# Tuning a nanobody against UTP–glucose-1-phosphate uridylyltransferase

The target is UTP–glucose-1-phosphate uridylyltransferase from Pentapetalae, possibly just one domain of it.

Target sequence: MINLGSEFEKISDFLSRFRSIPSIIELDSLTVRGDVWFGENITLKGRVSIAAKPGMKLEIPDGVVIENKDISEAVDM

Starting nanobody, numbered sequentially rather than by an antibody scheme: QVQLQESGGGLVQAGGSLRLSCAASGSIASINAVGWYRQAPGKQREFVAISILGSTNYAGSVKGRFTISRDNAKNTVYLQMNSLEPEDTAVYYCNVAYSSREYWGQGTQVTVSA

All structures and binding outcomes here are computational predictions, not laboratory measurements.

## Around the target's Leu4, Ile11 and Phe14

The first mutant carries p.Val96Phe in the binder's CDR3, where valine only grazes target Ile11. Is it predicted to bind at least as well as the template, meaning the best design so far?

Result: No, it falls short, so the template stays. Phe96 also just grazes Ile11, while binder Asn32 gains a contact with target Ile21. These contacts do not explain the decline.

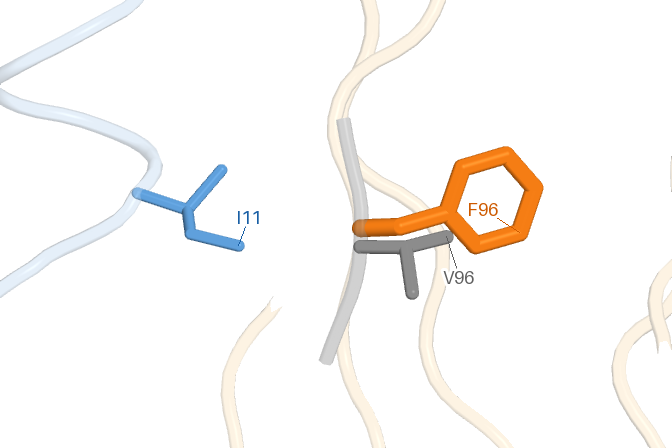
The p.Val96Phe change near target Ile11, with the old side chain gray, the new one orange and target residues blue. These views use one predicted model apiece and draw its polar contacts as dashes; some don't hold up in repeat predictions, and the text doesn't count them.

In CDR2, Ser55 lies against target Ile2 and Leu4 and hydrogen-bonds to their backbone. Is predicted binding better after p.Ser55Asn, or not?

Result: It is worse. The model cannot place this mutant with confidence. Asparagine can also form hydrogen bonds, but it may be too large this close to the target's strand.

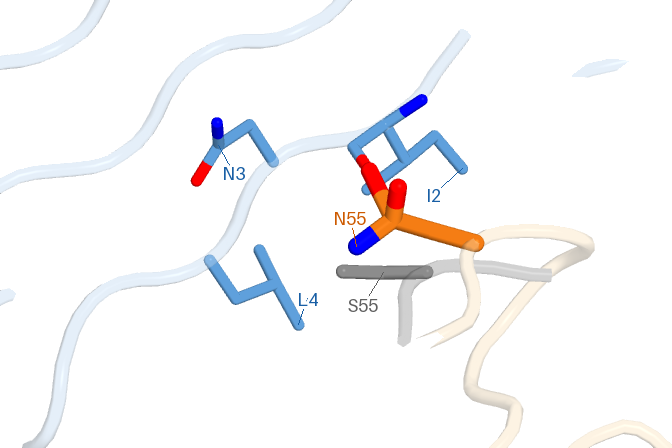
The p.Ser55Asn change beside target Ile2, Asn3 and Leu4.

Binder Gly35 in CDR1 brushes target Ile11, and Asn57 in CDR2 brushes target Leu4 and Gly5. Do p.Gly35Asn and p.Asn57Asp together make the modelled association less stable?

Result: Yes, far less stable. No reliable pose emerges. Crowding at position 35 or a new negative charge near target Glu9 could be responsible, but the pair cannot be separated.

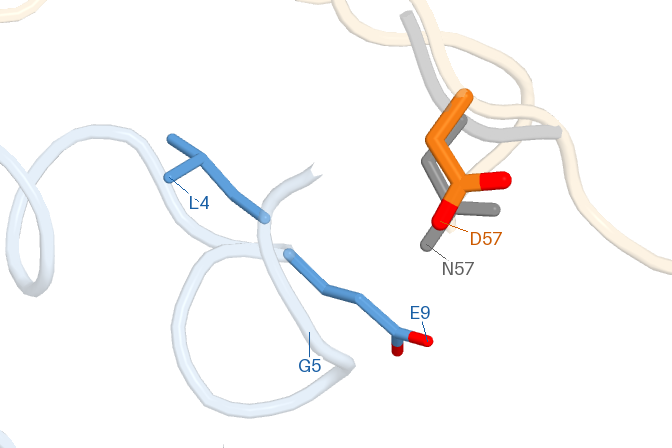
The p.Asn57Asp change near target Leu4, Gly5 and Glu9, overlaid on the template's pose.

The next mutant combines p.Asn57Asp with p.Asn32Arg in CDR1, where asparagine rests on target Phe14. What does this do to the predicted strength of the complex?

Result: It weakens it greatly. The pose is again uncertain. Asp57 is a suspect because both mutants share it, though a long, charged arginine may also sit poorly by Phe14.

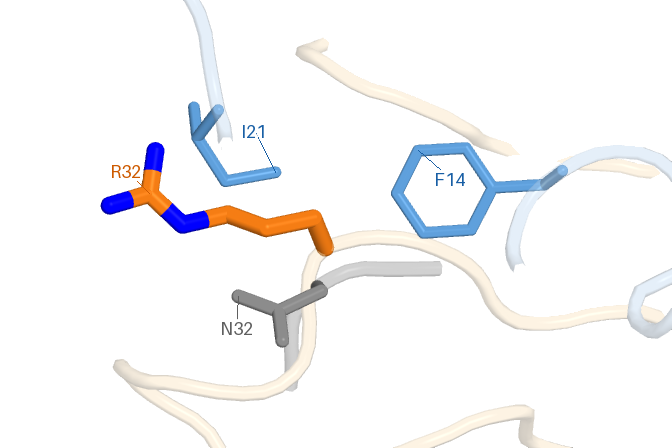
The p.Asn32Arg change near target Phe14 and Ile21, overlaid on the template's pose.

Ala33, also in CDR1, sits against target Phe14. Assume p.Ala33Leu is introduced. Is binding predicted to drop?

Result: Yes, steeply. The model finds no convincing arrangement. Leucine suits a hydrophobic partner chemically, so its branched shape may be the problem in this spot.

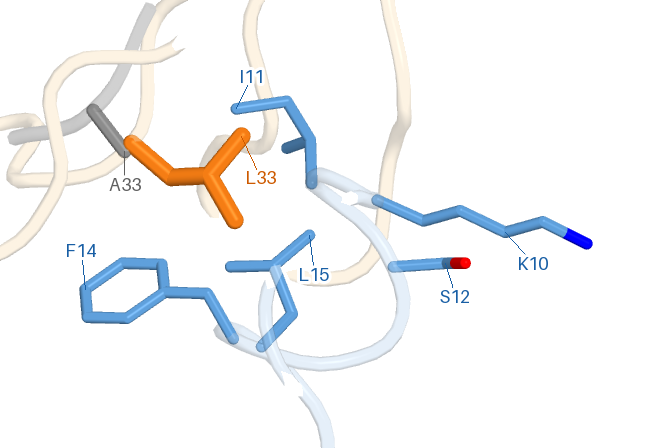
The p.Ala33Leu change among target Lys10, Ile11, Ser12, Phe14 and Leu15, overlaid on the template's pose.

## CDR3 and the other loops

Glu102 in CDR3 leans on target Ile11. Is p.Glu102Phe a predicted upgrade?

Result: No, more of a sidegrade, and it is not kept. The binder adopts a different pose, with Phe102 against target Ser23 and Asn41. The tie therefore says little about how phenylalanine would suit the original site.

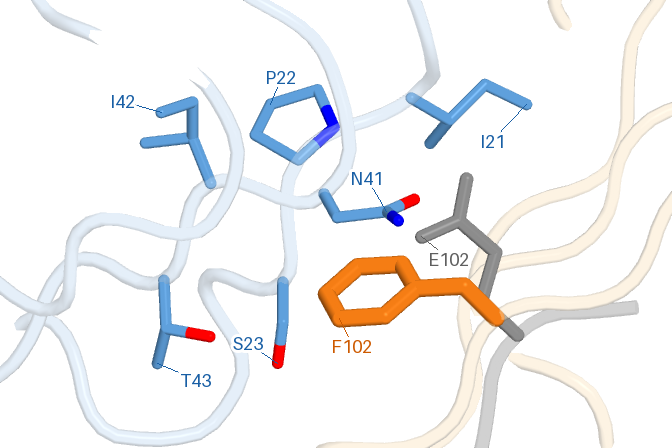
The p.Glu102Phe change near target Ser23 and Asn41, with the template laid onto the new pose.

Ser100 in CDR3 makes only slight contact with target Leu15. Does p.Ser100Arg at least match the template in predicted binding?

Result: Yes, it surpasses the template and takes its place. Arg100 lies against Leu15 and hydrogen-bonds to the backbone of target Leu15 and Phe18. Binder Asn32 also gains target Ile21, and binder Leu53 gains target Phe14. Arginine's length probably lets it reach backbone carbonyls at the helix end that serine cannot.

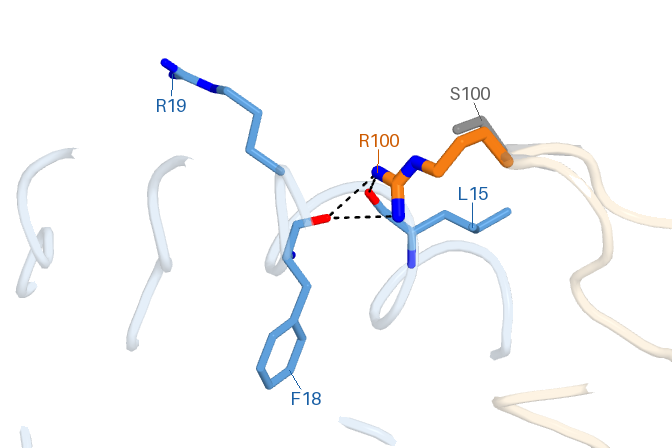
The p.Ser100Arg change beside target Leu15, Phe18 and Arg19.

Now p.Ala33Tyr and p.Ser55Trp arrive together, replacing the alanine on target Phe14 and the serine bonded to the backbone of target Ile2 and Leu4. Is modelled binding better, or not?

Result: It is worse. Tyr33 contacts target Glu9, Lys10, Ile11 and Phe14, hydrogen-bonding to the backbone of Glu9 and Ile11. Trp55 covers target Ile2 through Gly5 but lacks serine's hydrogen bonds. Binder Asn57 gains a bond to Glu9 and Ala97 gains Ile11, while Ile50 loses Lys10 and Ile11, and Asn32 loses Phe14. The rings may displace existing packing, though neither can be blamed alone.

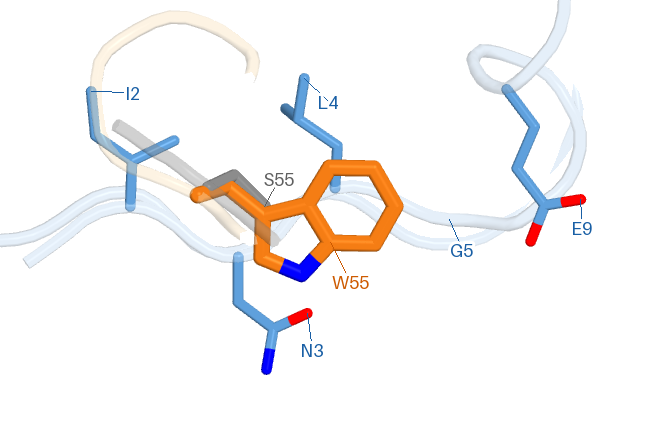
The p.Ser55Trp change alongside target Ile2, Asn3, Leu4, Gly5 and Glu9.

Neither Ile31 in CDR1 nor Tyr98 in CDR3 touches the target consistently. Do p.Ile31Arg and p.Tyr98Leu make the predicted association less stable?

Result: Yes, it becomes less stable. The binder docks differently, with Arg31 on target Met56 and Leu98 just reaching target Glu59. One or both original residues may help shape the loops without contacting the target.

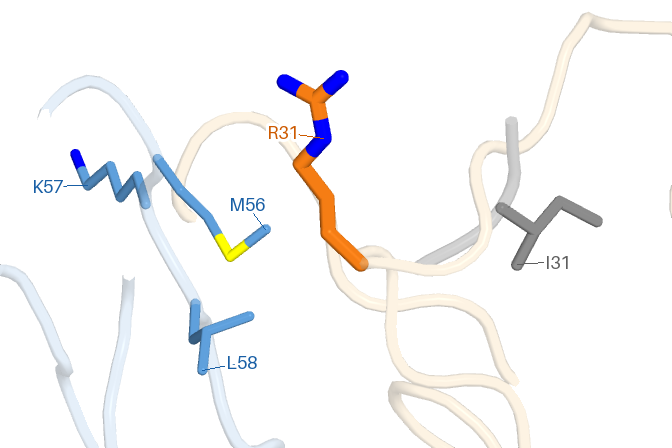
The p.Ile31Arg change near target Met56, Lys57 and Leu58, with the template laid onto the new pose.

## The tip of CDR2

Binder Leu53 nestles against target Phe14 and Ile21, while Ser55 bonds to the backbone of target Ile2 and Leu4. What do p.Leu53Asn and p.Ser55Thr do to the complex's computed strength?

Result: They weaken it severely. No dependable pose remains. A polar amide facing hydrophobic side chains and extra bulk against the strand are both plausible causes.

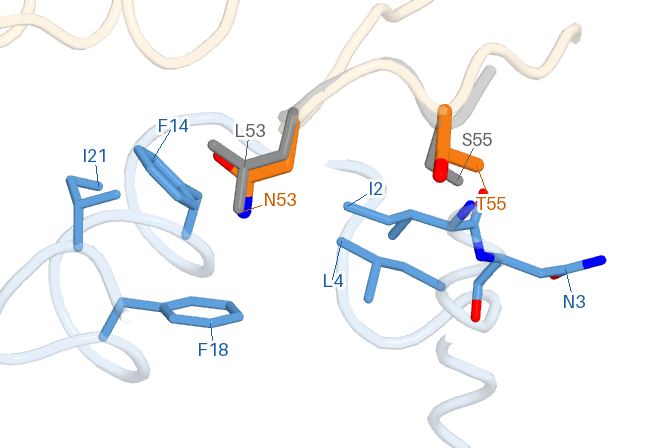
The p.Leu53Asn and p.Ser55Thr changes near target Ile2, Leu4, Phe14 and Ile21, overlaid on the template's pose.

Suppose p.Ser55Gly removes the side chain that rests on target Ile2 and bonds to the strand's backbone. Is binding predicted to drop?

Result: No, it is predicted to rise, and this mutant becomes the template. Gly55 only skims Ile2, and binder Asn57 loses a backbone hydrogen bond with target Leu4. However, binder Leu53 gains target Phe18 and Pro22. Glycine's small size and flexibility may let the loop settle into hydrophobic packing worth more than the lost bonds.

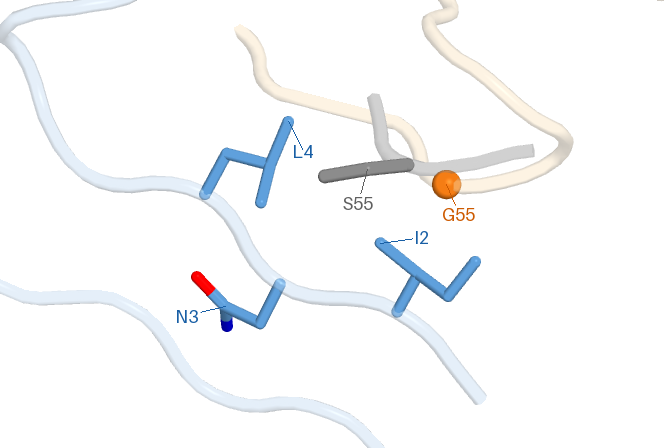
The p.Ser55Gly change beside target Ile2, Asn3 and Leu4.

With binder Leu53 now against target Phe18 and Pro22, is p.Leu53Ala an upgrade in the predictions?

Result: No, a major downgrade. Ala53 makes only glancing contact with target Ile2 and Ile24. Binder Ile50 also loses target Lys10, and Ile52 loses target Phe8. A methyl group seems too short to fill the hydrophobic patch and anchor the loop.

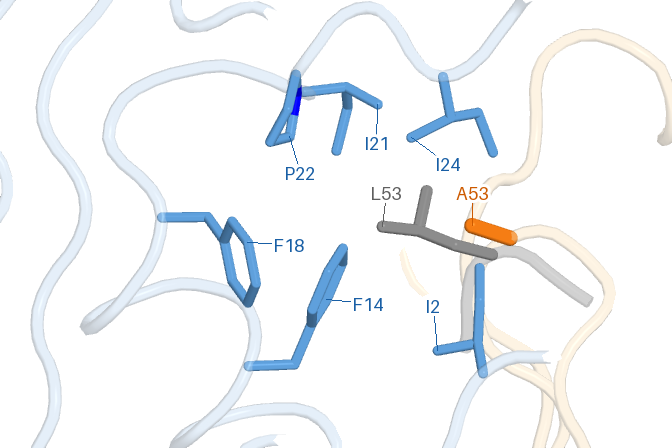
The p.Leu53Ala change among target Ile2, Phe14, Phe18, Ile21, Pro22 and Ile24.

## Along the target's helix

Ala97 in CDR3 sits against target Phe14 and Leu15. Does p.Ala97Gly keep predicted binding at the template's level or above?

Result: No, it falls short. Gly97 loses both contacts and merely brushes target Ile11, although binder Ala33 gains Ile11. Alanine's methyl probably fills a small hydrophobic gap, and glycine may also loosen the loop.

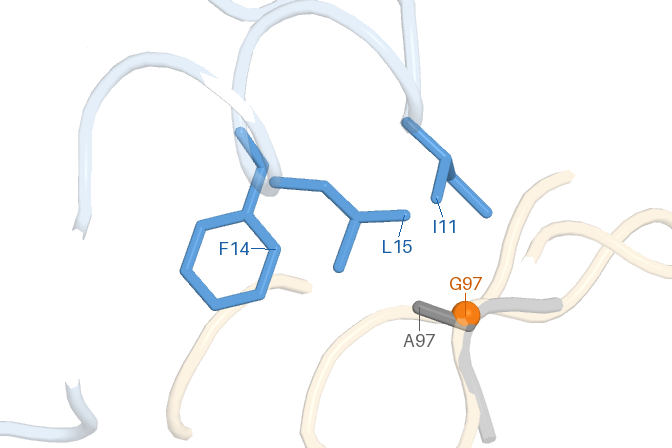
The p.Ala97Gly change near target Ile11, Phe14 and Leu15.

Val34 in CDR1 and Val96 in CDR3 each graze target Ile11. Is predicted binding better after p.Val34Thr and p.Val96Met, or not?

Result: Better, yes, and both changes enter the template. The new residues still only graze Ile11, but their surroundings shift. Binder Ala33 gains Ile11, and Glu102 now meets target Ser12 and hydrogen-bonds to its backbone. Binder Asn32 and Ala97 lose target Phe14, and Ile52 loses target Phe8. The benefit may come indirectly, through the binder's own packing, and cannot be assigned to either change.

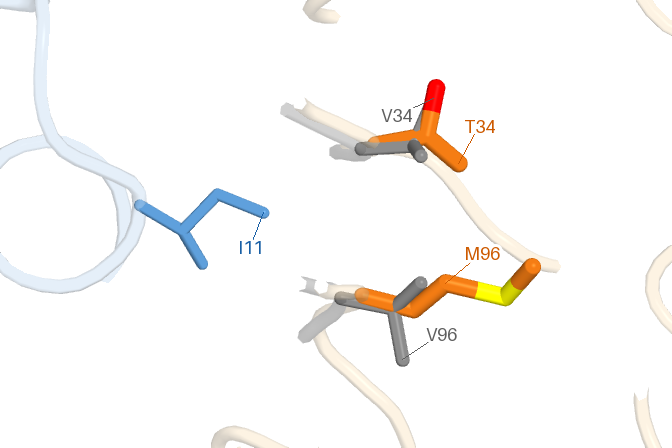
The p.Val34Thr and p.Val96Met changes near target Ile11.

The next mutant pairs p.Thr34Val, at the edge of target Ile11, with p.Leu53Gly, where leucine meets target Phe14, Phe18 and Pro22. Is the modelled association less stable?

Result: Yes, much less. The model cannot settle on a pose. Losing leucine is the likelier cause, since shortening it to alanine is costly by itself, but the return to Val34 may contribute.

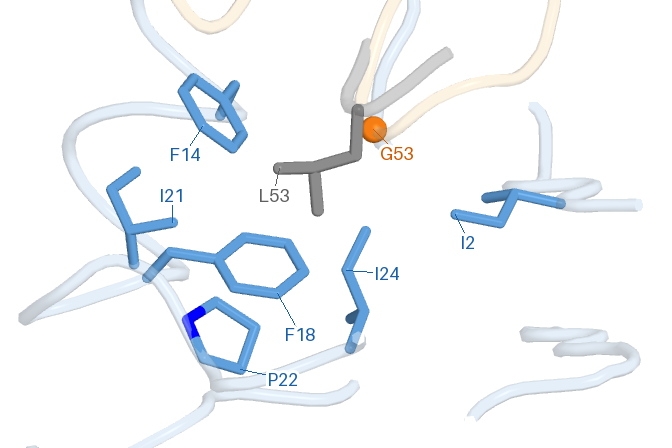
The p.Leu53Gly change near target Phe14, Phe18, Ile21 and Pro22, overlaid on the template's pose.

Binder Glu102 now touches target Ile11 and Ser12 and bonds to the Ser12 backbone. What does p.Glu102Arg do to the predicted strength of the complex?

Result: It weakens it sharply. There is no trustworthy pose. Glutamate can accept a hydrogen bond from a backbone amide at the start of a helix, whereas arginine's side chain is a donor. The positive charge may also be unwelcome near target Lys10.

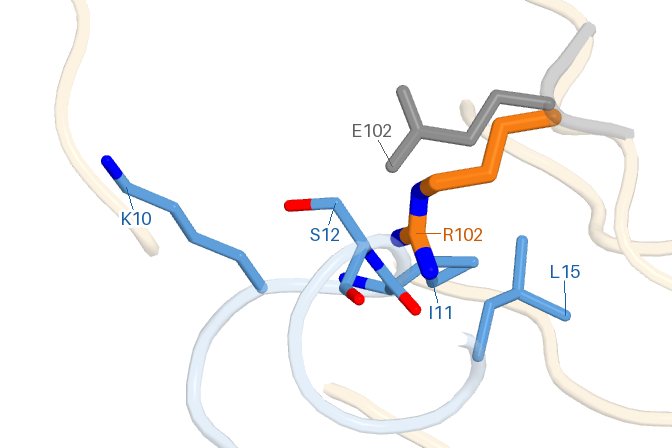
The p.Glu102Arg change near target Lys10, Ile11, Ser12 and Leu15, overlaid on the template's pose.

Asn95, at the base of CDR3, lies against target Ile11. If p.Asn95Phe is introduced, is binding predicted to drop?

Result: Yes, by a wide margin. The binder's placement becomes uncertain. The ring is hydrophobic like its partner, but it probably takes up space that Ile11 needs.

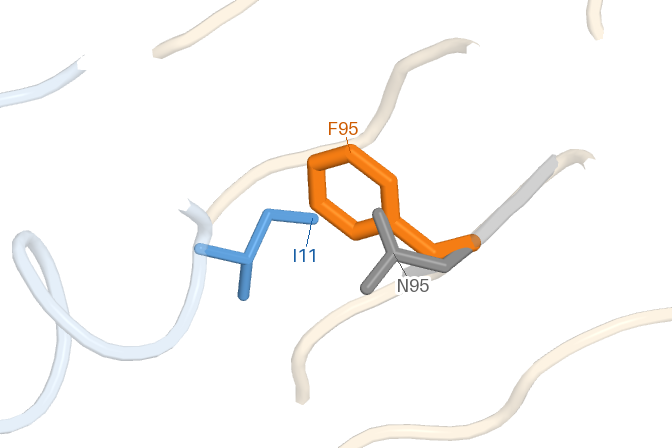
The p.Asn95Phe change beside target Ile11, overlaid on the template's pose.

## CDR2 and the target's N-terminal strand

Binder Ile52 contacts target Leu4 and Phe14, while Asn57 lightly touches target Leu4 and Gly5. Are p.Ile52Thr and p.Asn57Ser together a predicted upgrade?

Result: No, a steep downgrade. The model offers no firm pose. Smaller, more polar threonine may pack poorly between two hydrophobic residues, but its effect cannot be separated from that of Ser57.

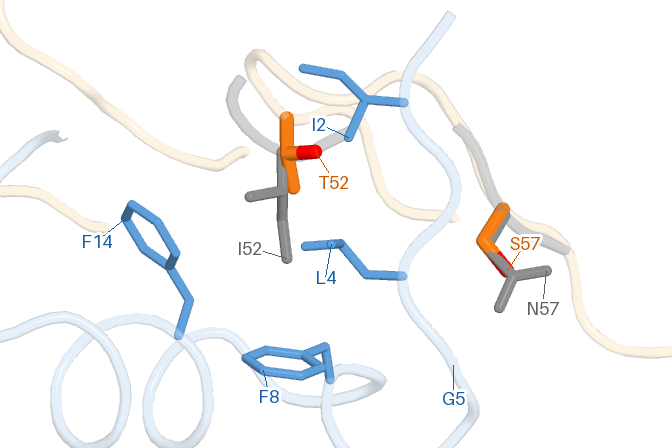
The p.Ile52Thr and p.Asn57Ser changes near target Leu4, Gly5, Phe8 and Phe14, overlaid on the template's pose.

Binder Gly55 only skims target Ile2. Is p.Gly55Tyr predicted to bind at least as well as the template?

Result: No, it falls far short. Tyr55 lies along target Ile2, Asn3 and Leu4 and hydrogen-bonds to the Leu4 backbone, and binder Ile52 regains target Phe8. But binder Leu53 loses target Phe18 and Pro22, and Glu102 loses its bond to target Ser12. Bulk here appears to buy local contacts at the expense of more valuable ones.

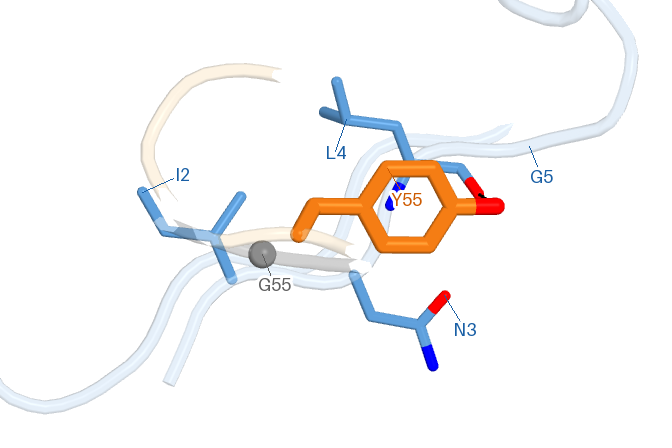
The p.Gly55Tyr change alongside target Ile2, Asn3, Leu4 and Gly5.

## The whole interface

The best design carries p.Val34Thr, p.Ser55Gly, p.Val96Met and p.Ser100Arg. It is predicted to bind far better than the starting nanobody, with a confidently modelled interface.

Final sequence: QVQLQESGGGLVQAGGSLRLSCAASGSIASINATGWYRQAPGKQREFVAISILGGTNYAGSVKGRFTISRDNAKNTVYLQMNSLEPEDTAVYYCNMAYSRREYWGQGTQVTVSA

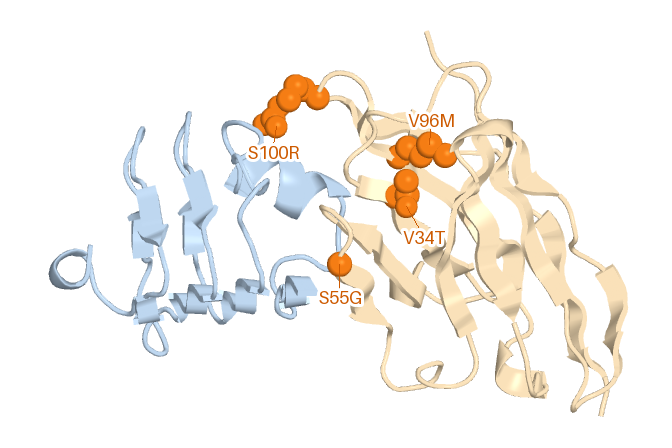
The final complex, with the target pale blue, the binder pale orange and side chains that differ from the start as orange spheres.

The predictions favor hydrophobic packing on the target's N-terminal stretch. Binder Leu53 supplies a sizeable nonpolar side chain for target Phe14, Phe18 and Pro22. Ile52 covers target Leu4 and Phe14, and Ile50 spans target Glu9 to Ile11. Compact residues suit the helix face, with Ala33 on target Ile11 and Phe14, Asn95 on Ile11, and Ala97 on Leu15.

The favored hydrogen bonds go to the target's backbone: from binder Arg100 to Leu15 and Phe18, from Glu102 to Ser12, and from framework Tyr37 to Glu9. Tyr37 and nearby Phe47, which also contacts Glu9, are untested. Glycine does best of the residues tried at position 55, while Thr34 and Met96 are supported only as a pair.

The predictions argue against shrinking binder Leu53 or Ala97, adding bulk at 33, 55 or 95, and placing phenylalanine at 96 or arginine at 102. Asp57 is doubtful too, though it is never tried alone. On this target, extra contacts at one position are a poor bargain when they disturb the fit elsewhere.